# Interface swaps in a minibinder against a pentapeptide repeat protein

The target is a pentapeptide repeat-containing protein from Magnetospirillum.

Target sequence: MFEYQEDATLRINPPLVCLLTMLATSAWANDKENVNPSCQLVPEANCGWAELRKLKAPGIDLHDGQFMATRLDEAELAGANMSGSHLQLTNFYKANLRGVDFSQSHMHAVNLIGANLEGANLEGVNLLDANLSGANLKGAKIDRALWTAANLSGATWVDGRVCAQGSKGECR

Starting binder sequence: SNKQMEILMKFFSKVLDYVEKNKPDEEEMEKEMEKLLDEVQEEEGVTFEEFKEHFQKEKHNLELQKLISKAFDAV

This is the structural model for those sequences.
């Protein structure tokens, strides 16, 4: 009961996340006007707050990049290398991330709702407060990943089982 | 502008310093961030809406992004 209410109100609520969301409100309404002009899709990219929805770049090498709060909703990135990247608040809503290398990345408060992470490498990833509701993690590598407060409701776990509604920090 | 960036860097530097020094819980962090934001607004003579506008204009700056990322990593 109480966990249900906590999960129902589980938006990403660390105070810093809340502040950044509030500060960014109008930017999301005007994504076309707020593209990051410094963003080049190369290793060590400077792509924070960039508009990259529906990007088609399978296999691209984007390791060690800055992608804070980047819009990558519905991106097609299968097999990409994003290891060591700063992905806090990045939006991967329904993205194809099959086989992506996220090892050692910082994914605090990332939005992975409905994303396909089948076979992705999540070794050593910080997923604190991430939203993986409905995500597919089948076959993902998760050694040393940190799942604190992550929403796993309805996700397909690494072994193929479906996580119960209300799964927080662990697949139940 | 340089002034807009200075205001933003001042605020997020204060947040980072606080988090690193105090390791706050969520309630402590919320209260202190509100206090720090009020202080910067008063010191720089900007309203919250002006601060928000500064952030919208400067959020792509790499040094600002690095500072904010460090604050996330310190939590």
């Amino acid at each position: 009961m109480f966990e249900y209410q906590e999960d129902a109100t589980l938006r990403i609520n660390p105070p810093l996340v809340c502040l950044l969301t509030m500060l960014a409100t109008s930017a999301w309404a005007n994504d076309k006007e707020n593209v990051n002009p410094s963003c080049q899709l190369v290793p060590e990219a400077n792509c924070g707050w960039a508009e990259l929805r529906k990007l088609k770049a399978p296999g691209i090498d984007l390791h060690d990049g800055q992608f804070m709060a980047t819009r990558l909703d519905e991106a097609e990135l299968a097999g990409a290398n994003m290891s060591g990247s700063h992905l806090q608040l990045t939006n991967f809503y329904k993205a194809n991330l099959r086989g992506v290398d996220f090892s050692q990345s910082h994914m605090h408060a990332v939005n992975l709702i409905g994303a396909n992470l089948e076979g992705a490498n999540l070794e050593g990833v910080n997923l604190l407060d991430a939203n993986l509701s409905g995500a597919n993690l089948k076959g993902a590598k998760i050694d040393r990943a940190l799942w604190t407060a992550a929403n796993l409701s309805g996700a397909t776990w690494v072994d193929g089982r479906v996580c119960a509604q209300g799964s927080k920090g662990e697949c139940r | 502008s340089n002034k807009q960036m200075e205001i933003l860097m001042k605020f997020f530097s204060k947040v980072l310093d606080y988090v690193e020094k105090n390791k706050p819980d969520e309630e402590e962090m919320e209260k202190e961030m509100e206090k720090l934001l009020d202080e910067v607004q008063e010191e720089e003579g900007v309203t919250f809406e002006e601060f928000k506008e500064h952030f919208q204009k400067e959020k792509h700056n790499l040094e600002l992004q690095k500072l904010i990322s460090k604050a996330f990593d310190a939590v």

All structures and binding changes here are computed predictions, unconfirmed by measurement.

## Trial 1: Glu26 to Asp

Does swapping Glu26 to Asp make the starting binder tighter or looser?

Prediction: Tighter. Both side chains, on the binder's second helix, rest against target Pro15. Asp keeps the charge with a shorter reach, but the contacts do not explain the gain. The swap is kept.

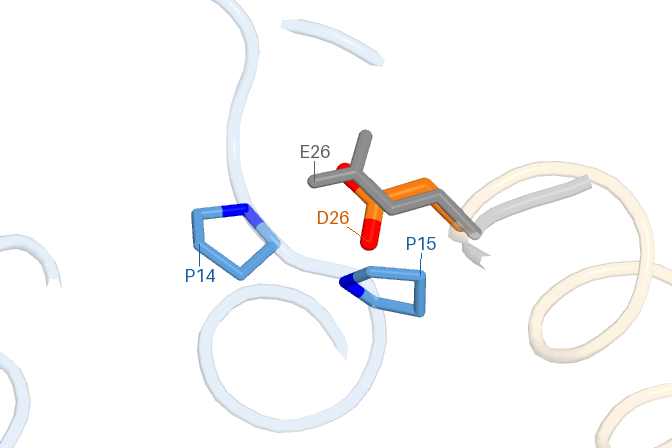
Glu26 to Asp, with the old side chain gray, the new one orange, and target Pro14 and Pro15 blue. In every panel, a dashed line is a polar contact in that particular model; the text counts only contacts that most of the models share.

## Trial 2: Phe55 to Leu, Lys66 to Glu

Compared with the best design so far, is binding increased, decreased or unchanged by these swaps?

Prediction: Greatly decreased. Phe55, on helix 3, lies against target Leu20, Leu23 and Trp49, while Lys66, on helix 4, grazes target Gln66. The variant cannot be placed reliably, and either the lost ring or the reversed charge could be responsible. Neither swap stays.

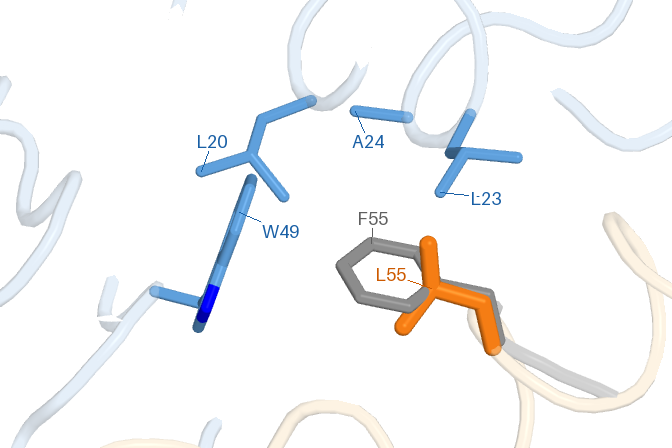
Phe55 to Leu, overlaid on the earlier pose, with target Leu20, Leu23 and Trp49.

## Trial 3: Phe11 to Leu, Lys59 to His

What happens when the binder carries Leu11 and His59?

Prediction: Binding probably deteriorates sharply. On helix 1, Leu11 only brushes target Leu19, which Phe11 covered. On helix 3, His59 still meets target Trp49 and adds a backbone hydrogen bond to it, but binder Gln56 loses its bond to target Leu23's backbone. Either swap may be costly, and both are dropped.

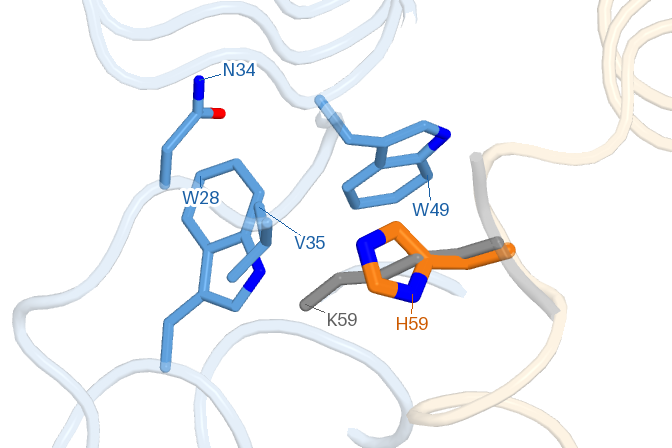
Lys59 to His near target Asn34 and Trp49.

## Trial 4: Met33 to Leu, His60 to Pro

Is a binder with Leu33 and Pro60 tighter or looser?

Prediction: Much looser. Met33, on helix 2, touches target Phe2, Pro15, Leu16 and Leu19, and His60 touches target Asn36 and Trp49 from a loop. No dependable complex emerges. Proline restricts the backbone and might distort that loop, though its effect is not isolated. Both are discarded.

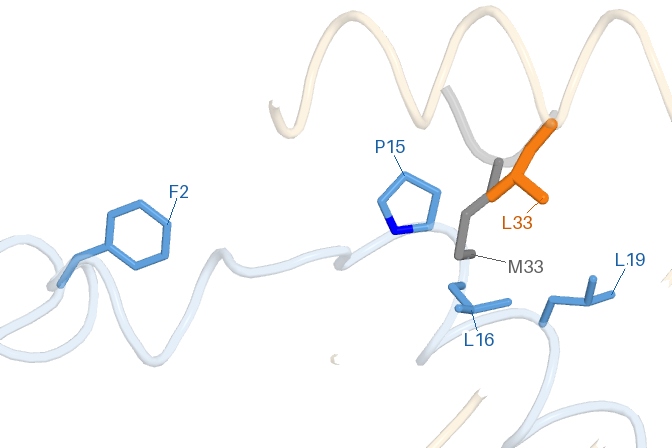
Met33 to Leu among target Phe2, Pro15, Leu16 and Leu19.

## Trial 5: Lys52 to Leu, Lys59 to Trp

Does replacing these lysines increase binding, decrease it or leave it unchanged?

Prediction: Greatly decreased. From helix 3, Lys52 leans on target Leu23 and Lys59 on target Trp49. The variant's placement is uncertain. Tryptophan may be too bulky, or the branched leucine may fit poorly. Both lysines remain.

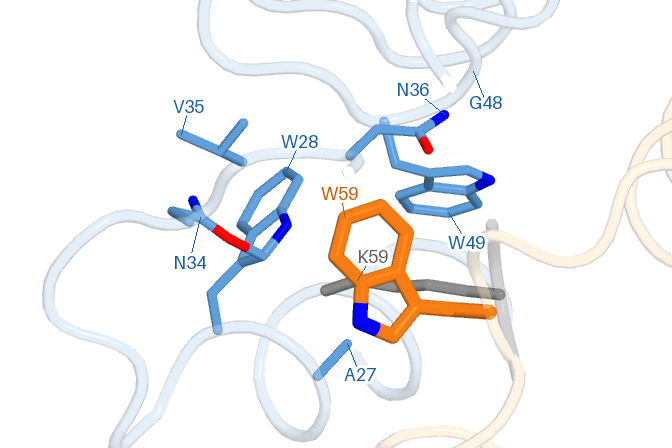
Lys59 to Trp near target Trp28, Asn34 and Trp49.

## Trial 6: Phe72 to Trp, Asp73 to Thr

How does binding respond to Trp72 and Thr73 on helix 4?

Prediction: It probably falls steeply. Phe72 nestles among target Leu16, Val17, Leu20, Met68, Gln88, Leu89 and His108, and Asp73 hydrogen-bonds to target Gln88 and His106. With no trustworthy new pose, crowding and lost bonds are only plausible causes. Neither swap is kept.

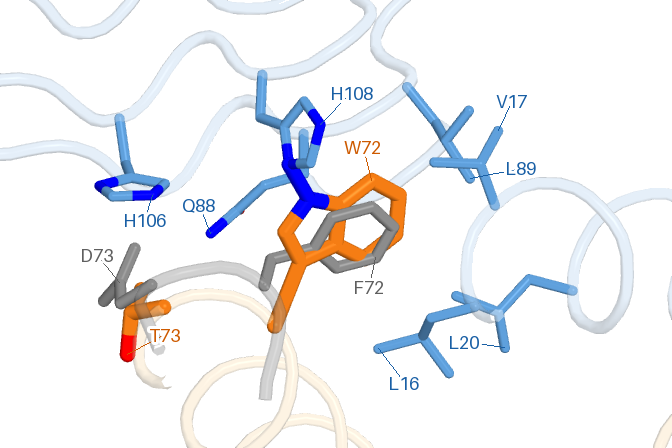
Phe72 to Trp and Asp73 to Thr beside target Leu16, Gln88, His106 and His108.

## Trial 7: Phe51 to Ala, Leu62 to Ala

Do these alanines make binding tighter or looser?

Prediction: Far looser. Phe51, on helix 3, contacts target Leu23, and Leu62, on helix 4, contacts target Asn46 and Gln66. The variant finds no convincing fit, perhaps because trimming to methyl groups removes packing or weakens the binder's fold. Both are dropped.

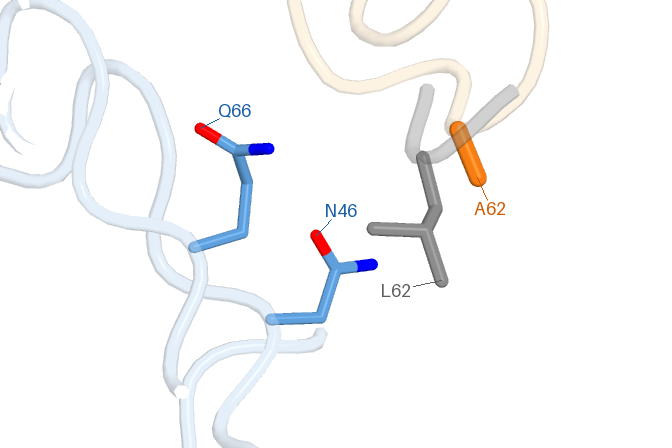
Leu62 to Ala beside target Asn46 and Gln66.

## Trial 8: Gln65 to Asn

Is binding increased, decreased or unchanged with Asn65 on helix 4?

Prediction: Increased. Gln65 hydrogen-bonds to target Asn46 and the Gly48 backbone. The shorter Asn bonds to target Trp49 instead, keeps touching Gln66 and reaches Met68. Binder Lys59 also gains a backbone bond to Trp49, suggesting a better seating against this loop. Asn65 is carried forward.

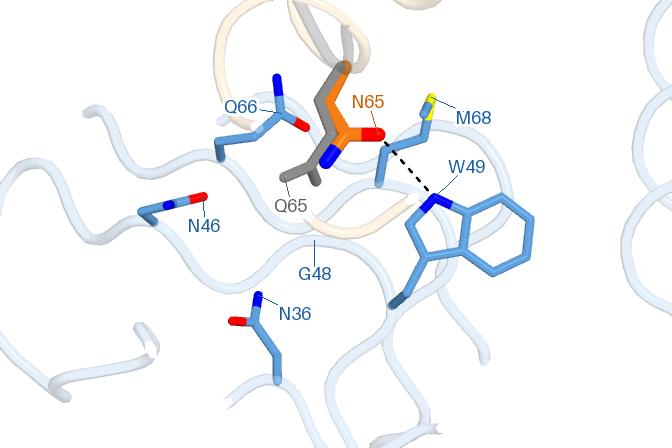
Gln65 to Asn among target Asn46, Gly48, Trp49 and Met68.

## Trial 9: Glu34 to Ala

What happens when helix 2 carries Ala34?

Prediction: Binding probably stays level. Glu34 touches target Met1 and Phe2 and hydrogen-bonds to the latter's backbone, whereas Ala makes no lasting contact. This end of the target appears to contribute little. Glu34 stays.

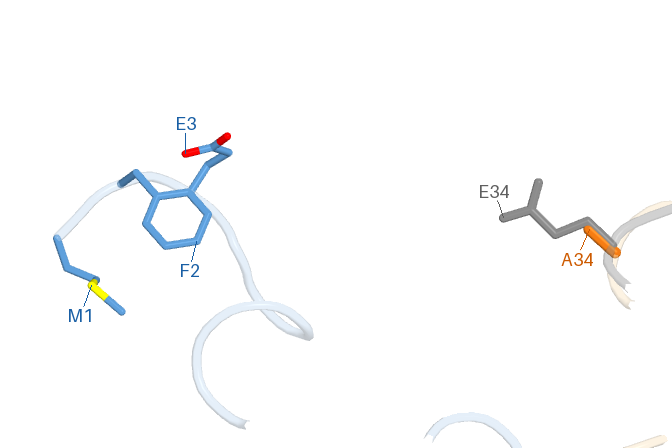
Glu34 to Ala near target Met1 and Phe2.

## Trial 10: Glu34 to Asp, Lys59 to Glu

Is the Asp34, Glu59 variant a tighter or looser binder?

Prediction: Much looser. Glu34 meets target Met1 and Phe2, while Lys59 bonds to target Asn34 and Trp49. The new contacts cannot be modelled reliably. Since binder position 34 tolerates alanine, charge reversal at 59 seems the likelier cause, though unproven. Neither is retained.

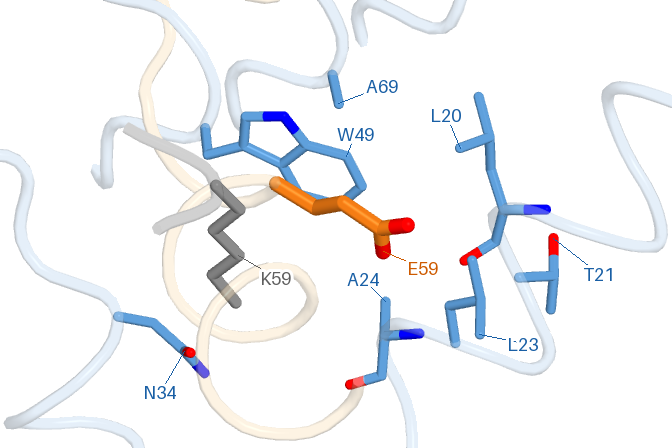
Lys59 to Glu, overlaid on the earlier pose, with target Ala24, Asn34 and Trp49.

## Trial 11: Lys59 to Met, Ala71 to Val

Do Met59 and Val71 increase binding, decrease it or leave it unchanged?

Prediction: Increased. Met59 gives up lysine's hydrogen bonds and lies against target Ala24 and Trp49. On helix 4, Val71 presses on target Leu16, which alanine hardly reached. Added hydrophobic contact may help at either site, and both swaps go forward.

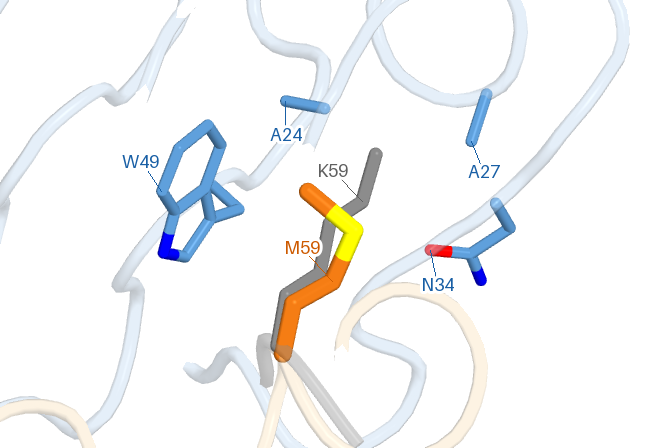
Lys59 to Met beside target Ala24 and Trp49.

## Trial 12: Met33 to Leu, Val75 to Leu

What happens with leucine at both binder positions?

Prediction: Binding probably improves. Leu33 keeps target Pro15 and trades Phe2 and Leu16 for Leu19. At the binder's tail, Leu75 touches target His108, as valine did. Neither earns sole credit, but the result casts suspicion on the proline in trial 4. Both join the best design so far.

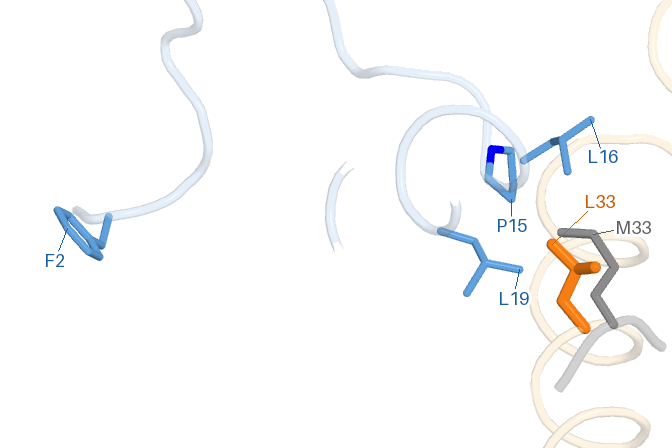
Met33 to Leu with target Pro15, Leu16 and Leu19.

## Trial 13: Asn65 to Gln, Phe72 to Leu

Is binding tighter or looser with Gln65 and Leu72?

Prediction: Far looser. Gln65 bonds to target Gly48's backbone instead of Trp49, undoing trial 8. Leu72 loses the ring's contacts with target Val17, Leu20 and Met68, although it picks up Leu89. Both swaps may contribute, and both are dropped.

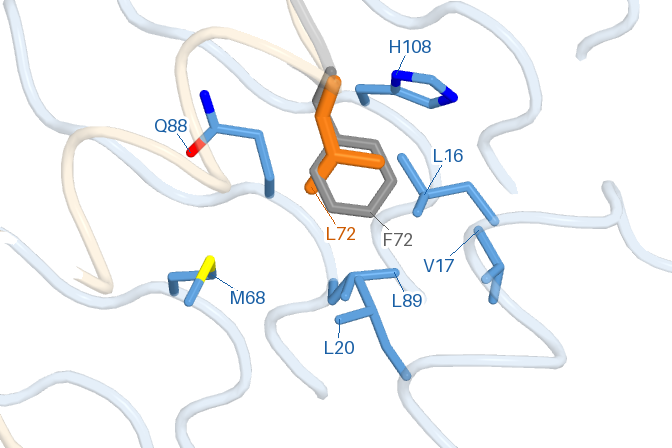
Phe72 to Leu among target Val17, Leu20, Met68 and Leu89.

## Trial 14: Ser69 to Thr

Is binding increased, decreased or unchanged with Thr69 on helix 4?

Prediction: Essentially unchanged. Ser69 hydrogen-bonds to target Gln66 and Gln88, whereas Thr rests against target Met68 and Gln88. The packing may offset the lost bonds. Ser69 remains.

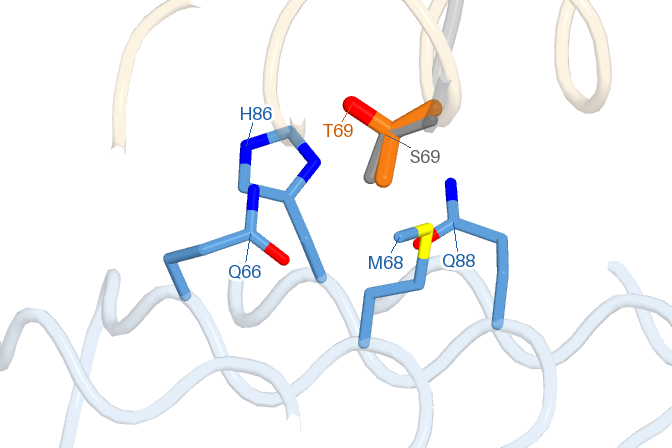
Ser69 to Thr near target Gln66, Met68 and Gln88.

## Trial 15: Asn65 to Arg, Ser69 to Ile

What becomes of binding with Arg65 and Ile69?

Prediction: It probably deteriorates badly. Asn65 and Ser69 supply hydrogen bonds to target Trp49, Gln66 and Gln88. The variant has no credible bound arrangement, possibly because this patch cannot accommodate the added bulk. Neither swap stays.

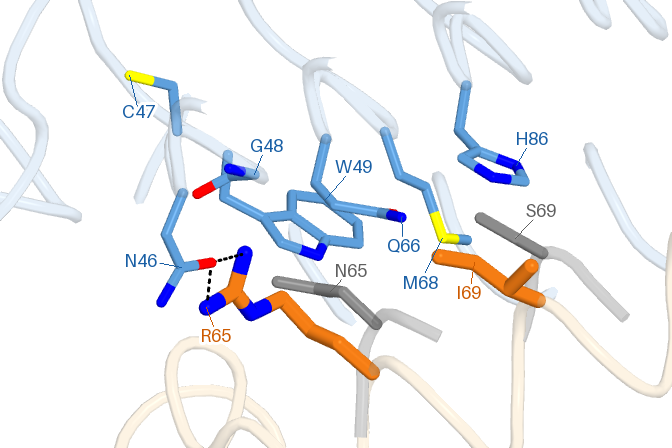
Asn65 to Arg and Ser69 to Ile beside target Trp49, Gln66 and Met68.

## Trial 16: Val71 to Tyr

Does Tyr71 give a tighter or looser binder?

Prediction: Much looser. Tyr still touches target Leu16, but binder Leu33 loses target Leu19, binder Phe72 loses target Met68, and binder Ser69 no longer bonds to target Gln88. The large ring may wedge the surfaces apart. Val71 stays.

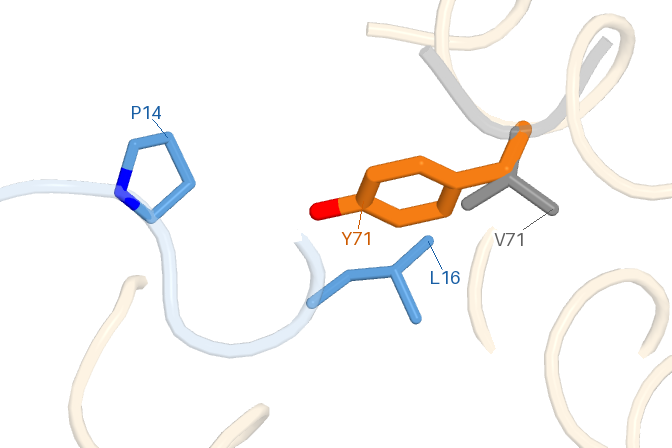
Val71 to Tyr near target Pro14 and Leu16.

## Trial 17: Leu33 to Phe

Is binding increased, decreased or unchanged with Phe33?

Prediction: Decreased. Phe keeps target Pro15 but shifts from Leu19 to Leu16, suggesting that the compact leucine fits this part of the target helix better. Leu33 is retained.

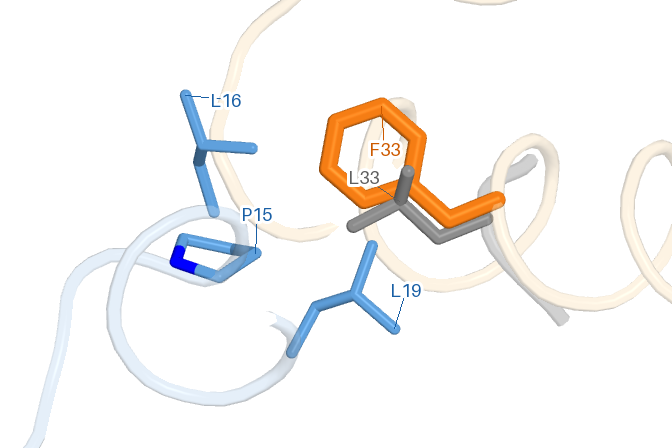
Leu33 to Phe against target Pro15, Leu16 and Leu19.

## Trial 18: Lys52 to Val, Phe55 to Met

What happens when the binder carries Val52 and Met55?

Prediction: Binding probably drops sharply. Both still touch target Leu23, but Met55 loses target Leu20 and Trp49. As in trial 2, the missing ring is a plausible cause, though never isolated. Both are discarded.

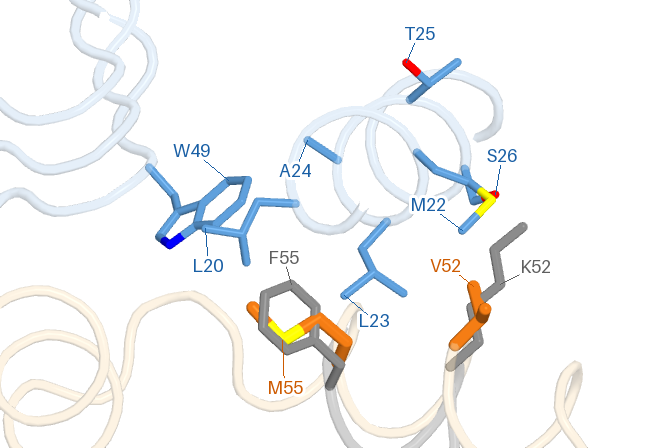
Lys52 to Val and Phe55 to Met with target Leu20, Leu23 and Trp49.

## The best design overall

The top-ranked design, from trial 12, carries Asp26, Leu33, Met59, Asn65, Val71 and Leu75, and is predicted to bind far better than the start.

Final sequence: SNKQMEILMKFFSKVLDYVEKNKPDDEEMEKELEKLLDEVQEEEGVTFEEFKEHFQKEMHNLELNKLISKVFDAL

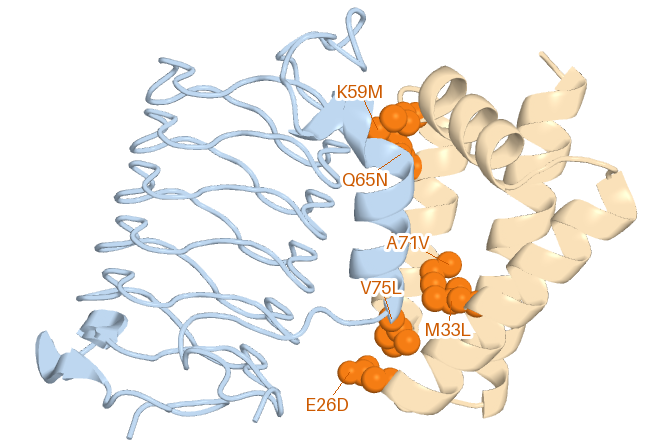
The final complex, with the target pale blue, the binder pale orange and side chains that differ from the start as orange spheres.

## What this target wants

The predictions favor a hydrophobic binder face around the target helix bearing Pro15, Leu16, Leu19, Leu20 and Leu23. Binder Phe55 and Phe72 bridge that helix to the target's loops, supported by Phe11 and Phe51. Every variant replacing one of these rings fares far worse, though always alongside another swap. Moderate aliphatic side chains are favored at binder positions 33 (Leu) and 71 (Val), and Asp is favored over Glu at 26. Met59 and Leu75 have support only as members of pairs.

Against target Trp49, Gln66, Gln88 and His106, the predictions favor short polar binder residues: Asn65, Ser or Thr at 69, and Asp73. Contact with the target's first residues appears dispensable.

The predictions disfavor aromatic rings at binder positions 33 and 71. Less certainly, paired swaps argue against His, Trp or Glu at 59, Pro at 60, and bulky residues at 65 and 69.